User: How can a nanobody grip a surface where hydrophobic patches lie among charged side chains, beside an N-terminal loop with exposed backbone? The target is the addiction module toxin RelE from Collinsella sp. AM13-34.

Target: MSVARFKVEFYDKTAEKEYLSLDGSVRAMVDKGIARLALRADEIGKPLSGLLAGCRELKFRTDGIRVIYRIRDGYFTCWFVG

Starting nanobody: QVQLVESGGGLVQAGDSLRLSCAASGRGFIPLAMGWFRQALGKEREFVAVINYYDDSTYYTDSVKGRFTISRDNAKNTVYLQMNSLKPEDTAVYYCARLFLLDDDLNPGNIVVDYWGQGTQVTVSS

Backbone model:
């Protein structure tokens, strides 16, 4: 087993509600992505520029869902686009 | 932040049973996999059992399979470890953990620990 380097937070209540409403294979895919971010948020997401400078993006292969997040102290704050 | 509080540890004789409980509380708790680990004196902390949030599927380390049962009560945000046929080698501090899973296979290599509990001592005398 590994120990998380980063803890997950949601940007706002809307992001939290969207996460909790995910179902089936979409939720399973997102949870695996969050697990990867908990270990390696600073290594695996694509850095963004412009208005989203300081944020990173993790894309999921098939559903058009992306996680946008920012690292702060031992946390990553995230929301969903797609 | 999330807090995990274990209870139910104690001193018992070989062959006895104990039931451990782990209550989860705090802001931002999300429903994730939960598990139990243990650490004997002078040893590394080792995996014992995990239960998946979605379908209550479970996985156990070989040395406890058939003797220990992990379960959960979602209404109480509580996970349990029923320990039957206890042996002296089960003596350890038992830790509850909230987990992420890197893959659908419930095995120790796919476990990422998010939060640890404080631990509860289980001592099994011969």
């Amino acid at each position: 087993m590994s120990v998380a380097r980063f803890k997950v937070e949601f940007y706002d209540k809307t992001a939290e509600k969207e996460y909790l409403s995910l179902d089936g294979s979409v939720r399973a895919m997102v949870d695996k992505g969050i697990a990867r971010l908990a270990l390696r948020a600073d290594e695996i997401g694509k850095p963004l520029s412009g208005l989203l400078a300081g944020c990173r993006e993790l894309k999921f292969r098939t559903d058009g869902i992306r996680v946008i997040y920012r690292i702060r102290d031992g946390y990553f704050t995230c929301w969903f686009v797609g | 932040q999330v807090q995990l509080v274990e209870s139910g540890g104690g001193l018992v004789q070989a062959g006895d049973s104990l039931r451990l409980s782990c209550a989860a509380s705090g802001r931002g708790f999300i429903p994730l996999a939960m598990g139990w680990f243990r650490q004997a004196l002078g040893k590394e902390r080792e995996f014992v059992a995990v239960i998946n949030y979605y379908d209550d599927s479970t996985y156990y380390t070989d040395s406890v399979k058939g003797r220990f049962t992990i379960s959960r009560d979602n209404a109480k945000n509580t996970v349990y470890l029923q320990m039957n046929s206890l042996k002296p080698e089960d003596t350890a501090v038992y830790y509850c953990a909230r987990l992420f899973l890197l893959d659908d296979d419930l095995n120790p290599g796919n476990i990422v620990v998010d939060y640890w509990g404080q631990g509860t001592q289980v001592t099994v005398s011969s």

Advisor: It has to cover nonpolar surface while finding partners for the polar groups it buries. All structures and binding outcomes here are computed predictions, not assay measurements. Numbering runs sequentially along each chain, without an antibody scheme. Every substitution is in the binder and is made on the parent sequence, the best design so far.

User: What does L102A do in the first round?

Advisor: It is predicted to diminish binding sharply. In CDR3, L102 rests against A35, R36 and L39 on a target helix. With alanine, no reliable pose emerges, which suggests that a methyl group is too short to cover this patch. Leucine stays.

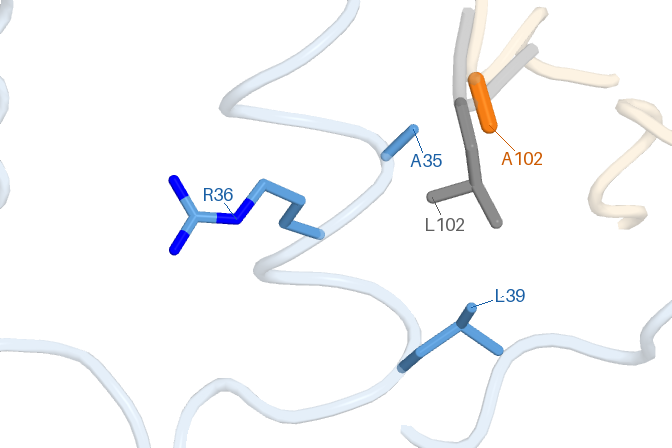
L102A beside target A35, R36 and L39, with the old side chain gray, the new one orange and target residues blue. These views use one predicted model apiece and draw its polar contacts as dashes; the discussion ignores those that don't recur across predictions.

User: What about P108T+V112I, both in CDR3?

Advisor: Predicted binding is greatly diminished, so neither is kept. P108 shares a backbone hydrogen bond with target M1, and V112 nestles against target A4 and L39. The variant cannot be placed with confidence. Lost proline rigidity or crowding by isoleucine could be responsible.

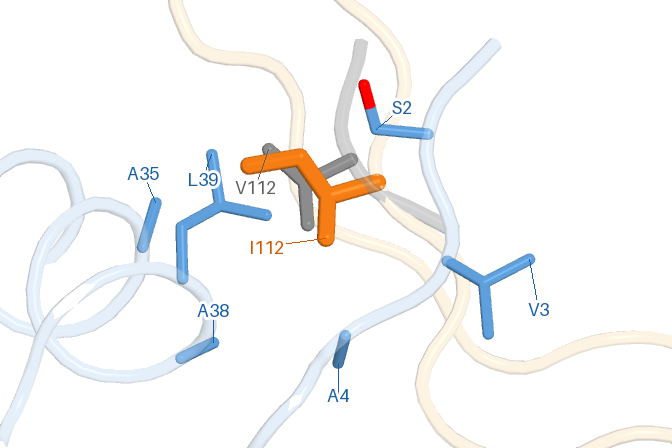
V112I near target S2, A4, A38 and L39.

User: And L101W+D103W+D104W?

Advisor: This set is predicted to diminish binding severely and is dropped. In the parent's CDR3, L101 and D103 only graze the helix around target K32, while D104 forms a salt bridge with that lysine. The tryptophans remove negative charge and add considerable bulk, but there is no dependable pose to show which matters.

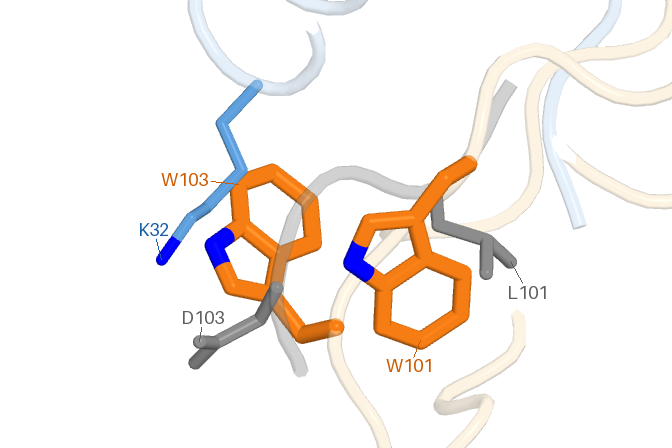
L101W+D103W near target K32, laid onto the parent's pose.

User: How does Y115Q fare?

Advisor: It is predicted to leave binding about the same, and the parent sequence stands. Y115 in CDR3 lies against target K7, which glutamine hardly reaches. The ring's contact therefore seems to contribute little.

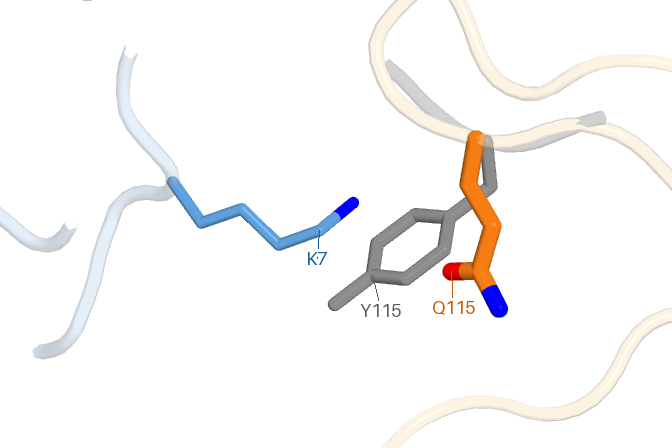
Y115Q beside target K7.

User: What comes of L32F+L102Y+D114S?

Advisor: Binding is expected to diminish steeply, so the set is discarded. In the parent, CDR1's L32 brushes target Y19, L102 covers its helical patch, and CDR3's D114 holds target K7 through a salt bridge and a backbone hydrogen bond. The variant's placement is uncertain, and either the larger rings or the lost charge might explain that.

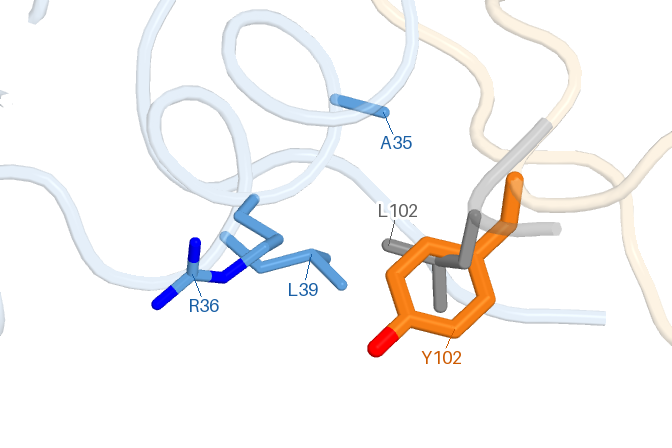
L102Y with target A35, R36 and L39.

User: And L32F+Y54D+L102S?

Advisor: These are also predicted to diminish binding heavily, and none carries forward. Besides enlarging binder position 32, they remove the CDR2 ring that leans on target R27 and make position 102 small and polar. No trustworthy pose results. Shortening L102 is a plausible cause, given L102A, though this round does not isolate it.

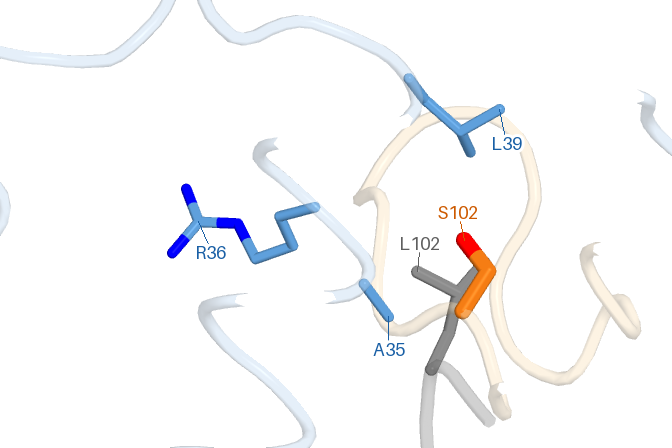
L102S with target A35, R36 and L39.

User: What happens with V112T+V113Y?

Advisor: Modelled binding diminishes sharply, leaving the parent unchanged. V112 touches target A4 and L39, while V113 pairs its backbone with target S2 and A4. Threonine brings a hydroxyl to a nonpolar contact, and tyrosine may crowd the pairing. Both are inferences, since the variant has no convincing pose.

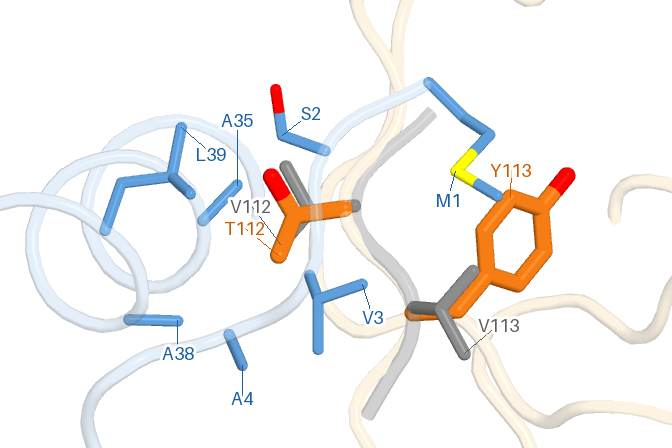
V112T+V113Y laid onto the parent's pose, near target S2, V3, A4 and L39.

User: What about F29I+I111L?

Advisor: The pair is predicted to boost binding and joins the parent sequence. F29 in CDR1 has no consistent target contact, whereas isoleucine meets V8 and F10 on the target's strand. In CDR3, L111 keeps the backbone hydrogen bond to target S2 but loses the packing against M1, and binder V113 gains contact with target V3. The added nonpolar contacts may help, though neither substitution can be credited alone.

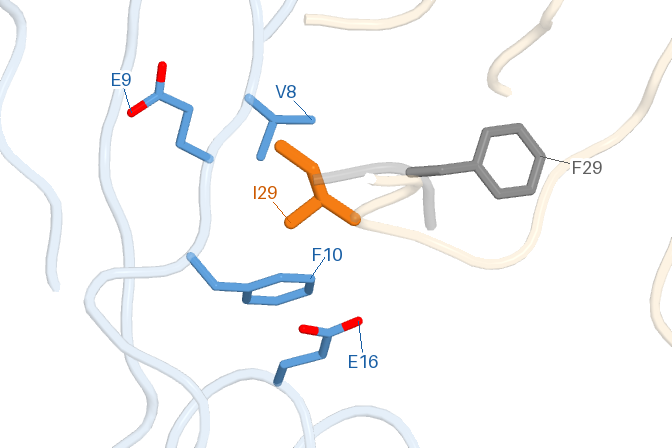
F29I near target V8, E9, F10 and E16, with the old binder laid onto the new pose.

User: What does F100L do?

Advisor: It boosts predicted binding and is carried forward. In CDR3, F100 contacts target V8, I34, A35 and A38, of which leucine retains only A35. Elsewhere, binder L32 settles against target Y19, Y54 hydrogen bonds to the backbone of target G24, and V112 reaches target S2. Meanwhile I29 loses target F10, V113 loses target V3, and D114 loses its backbone hydrogen bond to target K7. A smaller side chain may let the loops reseat, but this exchange of contacts does not clearly explain the gain.

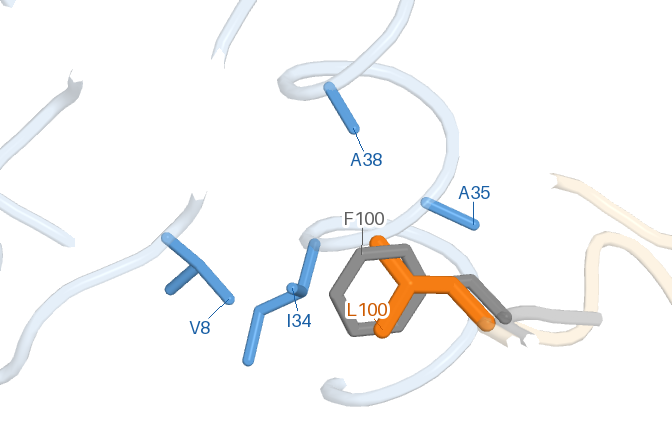
F100L among target V8, I34, A35 and A38.

User: How about R98V+L102D?

Advisor: Together they are predicted to diminish binding drastically, and both are rejected. R98 in CDR3 only skims target V8, while L102 covers target A35, R36 and L39. Aspartate might seem a partner for that arginine, but no reliable pose forms. Burying a charge on the nonpolar patch is probably costly, although R98V may contribute.

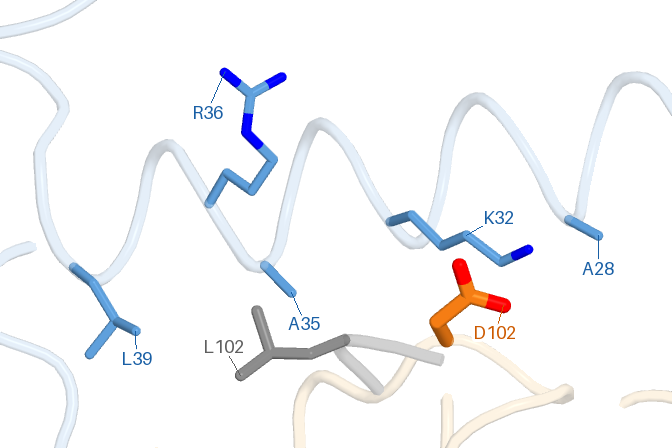
L102D laid onto the parent's pose, near target K32, A35, R36 and L39.

User: And L111P?

Advisor: Computed binding is greatly diminished, so leucine remains. L111 makes a backbone hydrogen bond with target S2, and the proline variant has no well-defined placement. Proline lacks an amide hydrogen and restricts backbone shape, either of which could disrupt the pairing.

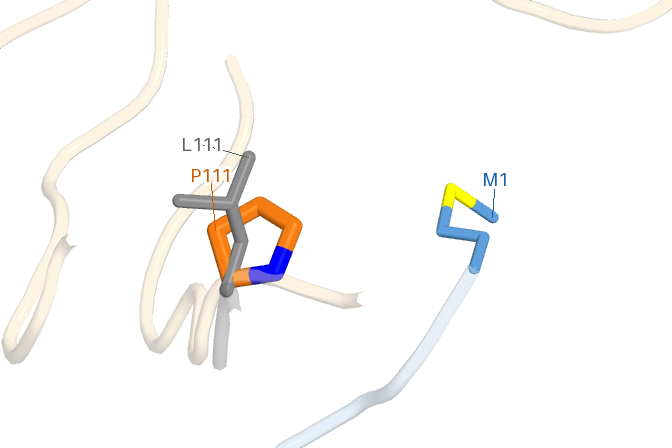
L111P beside target M1.

User: What follows from D104Y+Y115E?

Advisor: The pair is predicted to diminish binding, though less drastically, and is not kept. Position 104 trades its salt bridge to target K32 for packing against A28 and K32. Position 115 makes the opposite trade, from packing to a salt bridge with target K7. Binder V113 regains target V3, while Y54 loses its hydrogen bond to target G24. The new contacts apparently fail to repay the losses.

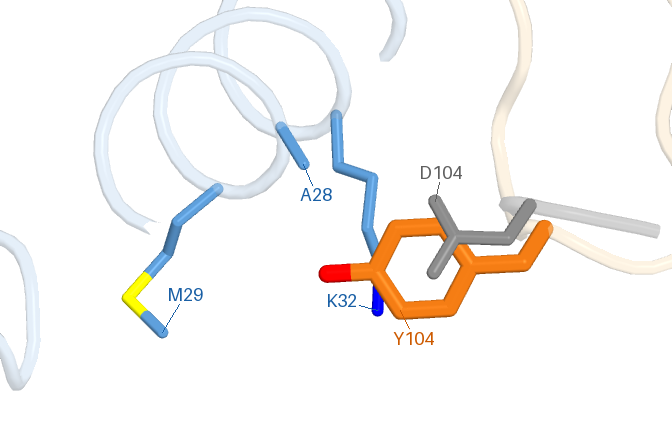
D104Y near target A28, M29 and K32.

User: What about L100Y+L102Q?

Advisor: Binding is predicted to diminish markedly, and the parent stands. Y100 reaches target V8, I34, A35 and A38, as phenylalanine does, while Q102 makes only glancing contacts in place of leucine's packing. Binder I29 and D114 recover contacts on the target's strand, but L32 loses target Y19 and Y54 its bond to target G24. This partly reverses the shift seen with F100L, so the ring and the polar glutamine may both hurt.

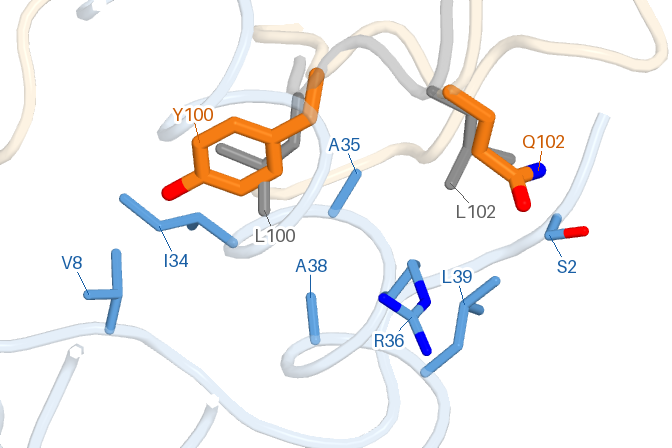
L100Y+L102Q among target V8, I34, A35, R36, A38 and L39.

User: And L102Y+V112G?

Advisor: They are expected to diminish binding severely and are set aside. Both parent residues touch target L39, with V112 also meeting target S2 and A4. Glycine removes that side chain and loosens the backbone, while tyrosine may fit the helix poorly. The pose is too uncertain to say more.

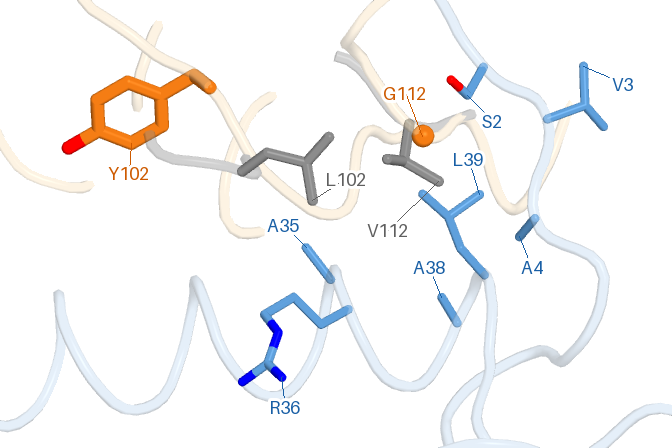
L102Y+V112G laid onto the parent's pose, near target A4, A35, R36 and L39.

User: How does I30V+A33S+V113A fare?

Advisor: This combination is predicted to boost binding and gives the new parent sequence. In CDR1, V30 keeps isoleucine's contacts with target F10, E16 and Y19 and adds L20, while position 33 still has no steady contact. A113 preserves the backbone pairing with target S2 and A4. Binder Y53 in CDR2 now lies against target Y19 and hydrogen bonds to Y19 and D31, although L102 loses target L39 and D104 its bridge to target K32. Smaller side chains may let Y53 engage, but no substitution is isolated.

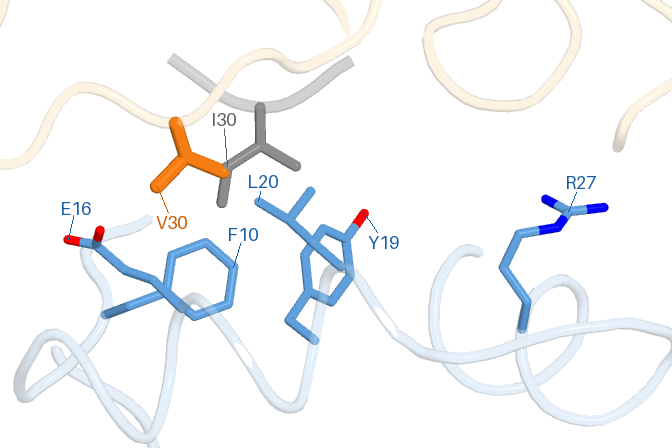
I30V among target F10, E16, Y19 and L20.

User: What does Y54F+L111R+Y115P do?

Advisor: It diminishes predicted binding sharply and is not adopted. In the parent, Y54 rests on target D23 and R27, L111 touches target M1 and pairs with S2, and Y115 meets target K7. The variant cannot be placed reliably. The lost hydroxyl, a charge beside methionine or proline's backbone constraint could each contribute.

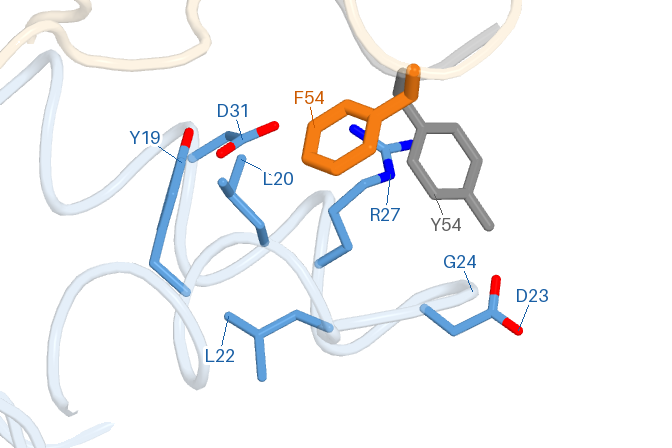
Y54F laid onto the parent's pose, near target D23, G24 and R27.

User: Where does that leave the design?

Advisor: The best design carries F29I+I30V+A33S+F100L+I111L+V113A, which together are predicted to boost binding greatly over the start.

Its sequence: QVQLVESGGGLVQAGDSLRLSCAASGRGIVPLSMGWFRQALGKEREFVAVINYYDDSTYYTDSVKGRFTISRDNAKNTVYLQMNSLKPEDTAVYYCARLLLLDDDLNPGNLVADYWGQGTQVTVSS

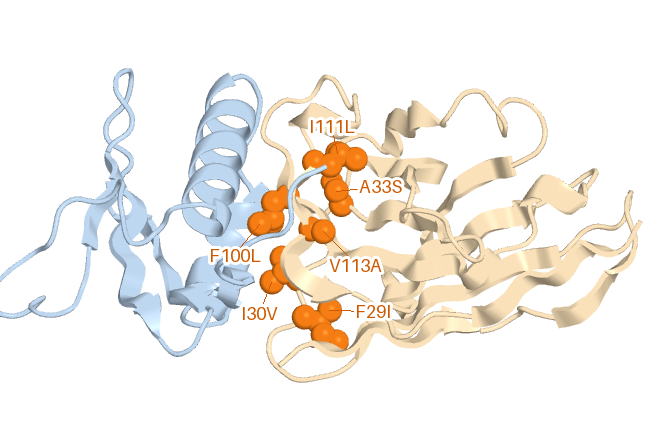
The whole final complex, with the target pale blue, the binder pale orange and side chains that differ from the start as orange spheres.

User: What does this target want from a binder?

Advisor: The predictions favor a CDR3 whose backbone at 108, 111 and 113 pairs with target M1, S2 and A4, with framework F37 and W116 against that methionine. Leucine suits binder position 111 and alanine suffices at 113. For the helix around target A35, they favor medium aliphatic side chains: leucine at 100 and 102, and valine at 112, though alternatives to that valine appear only in combinations.

Around target F10, Y19 and L20, the favored design offers nonpolar V30, P31 and L32. Its Y53 supplies both a ring and hydrogen bonds, while Y54 and acidic D104 meet target R27. Binder position 115 tolerates glutamine.

The predictions argue most directly against alanine at 102 and proline at 111. With less certainty, because the substitutions come in groups, they also disfavor polar or aromatic residues at 102 and extra aromatic bulk along CDR3. At 100, leucine is preferred even though phenylalanine touches more of the target.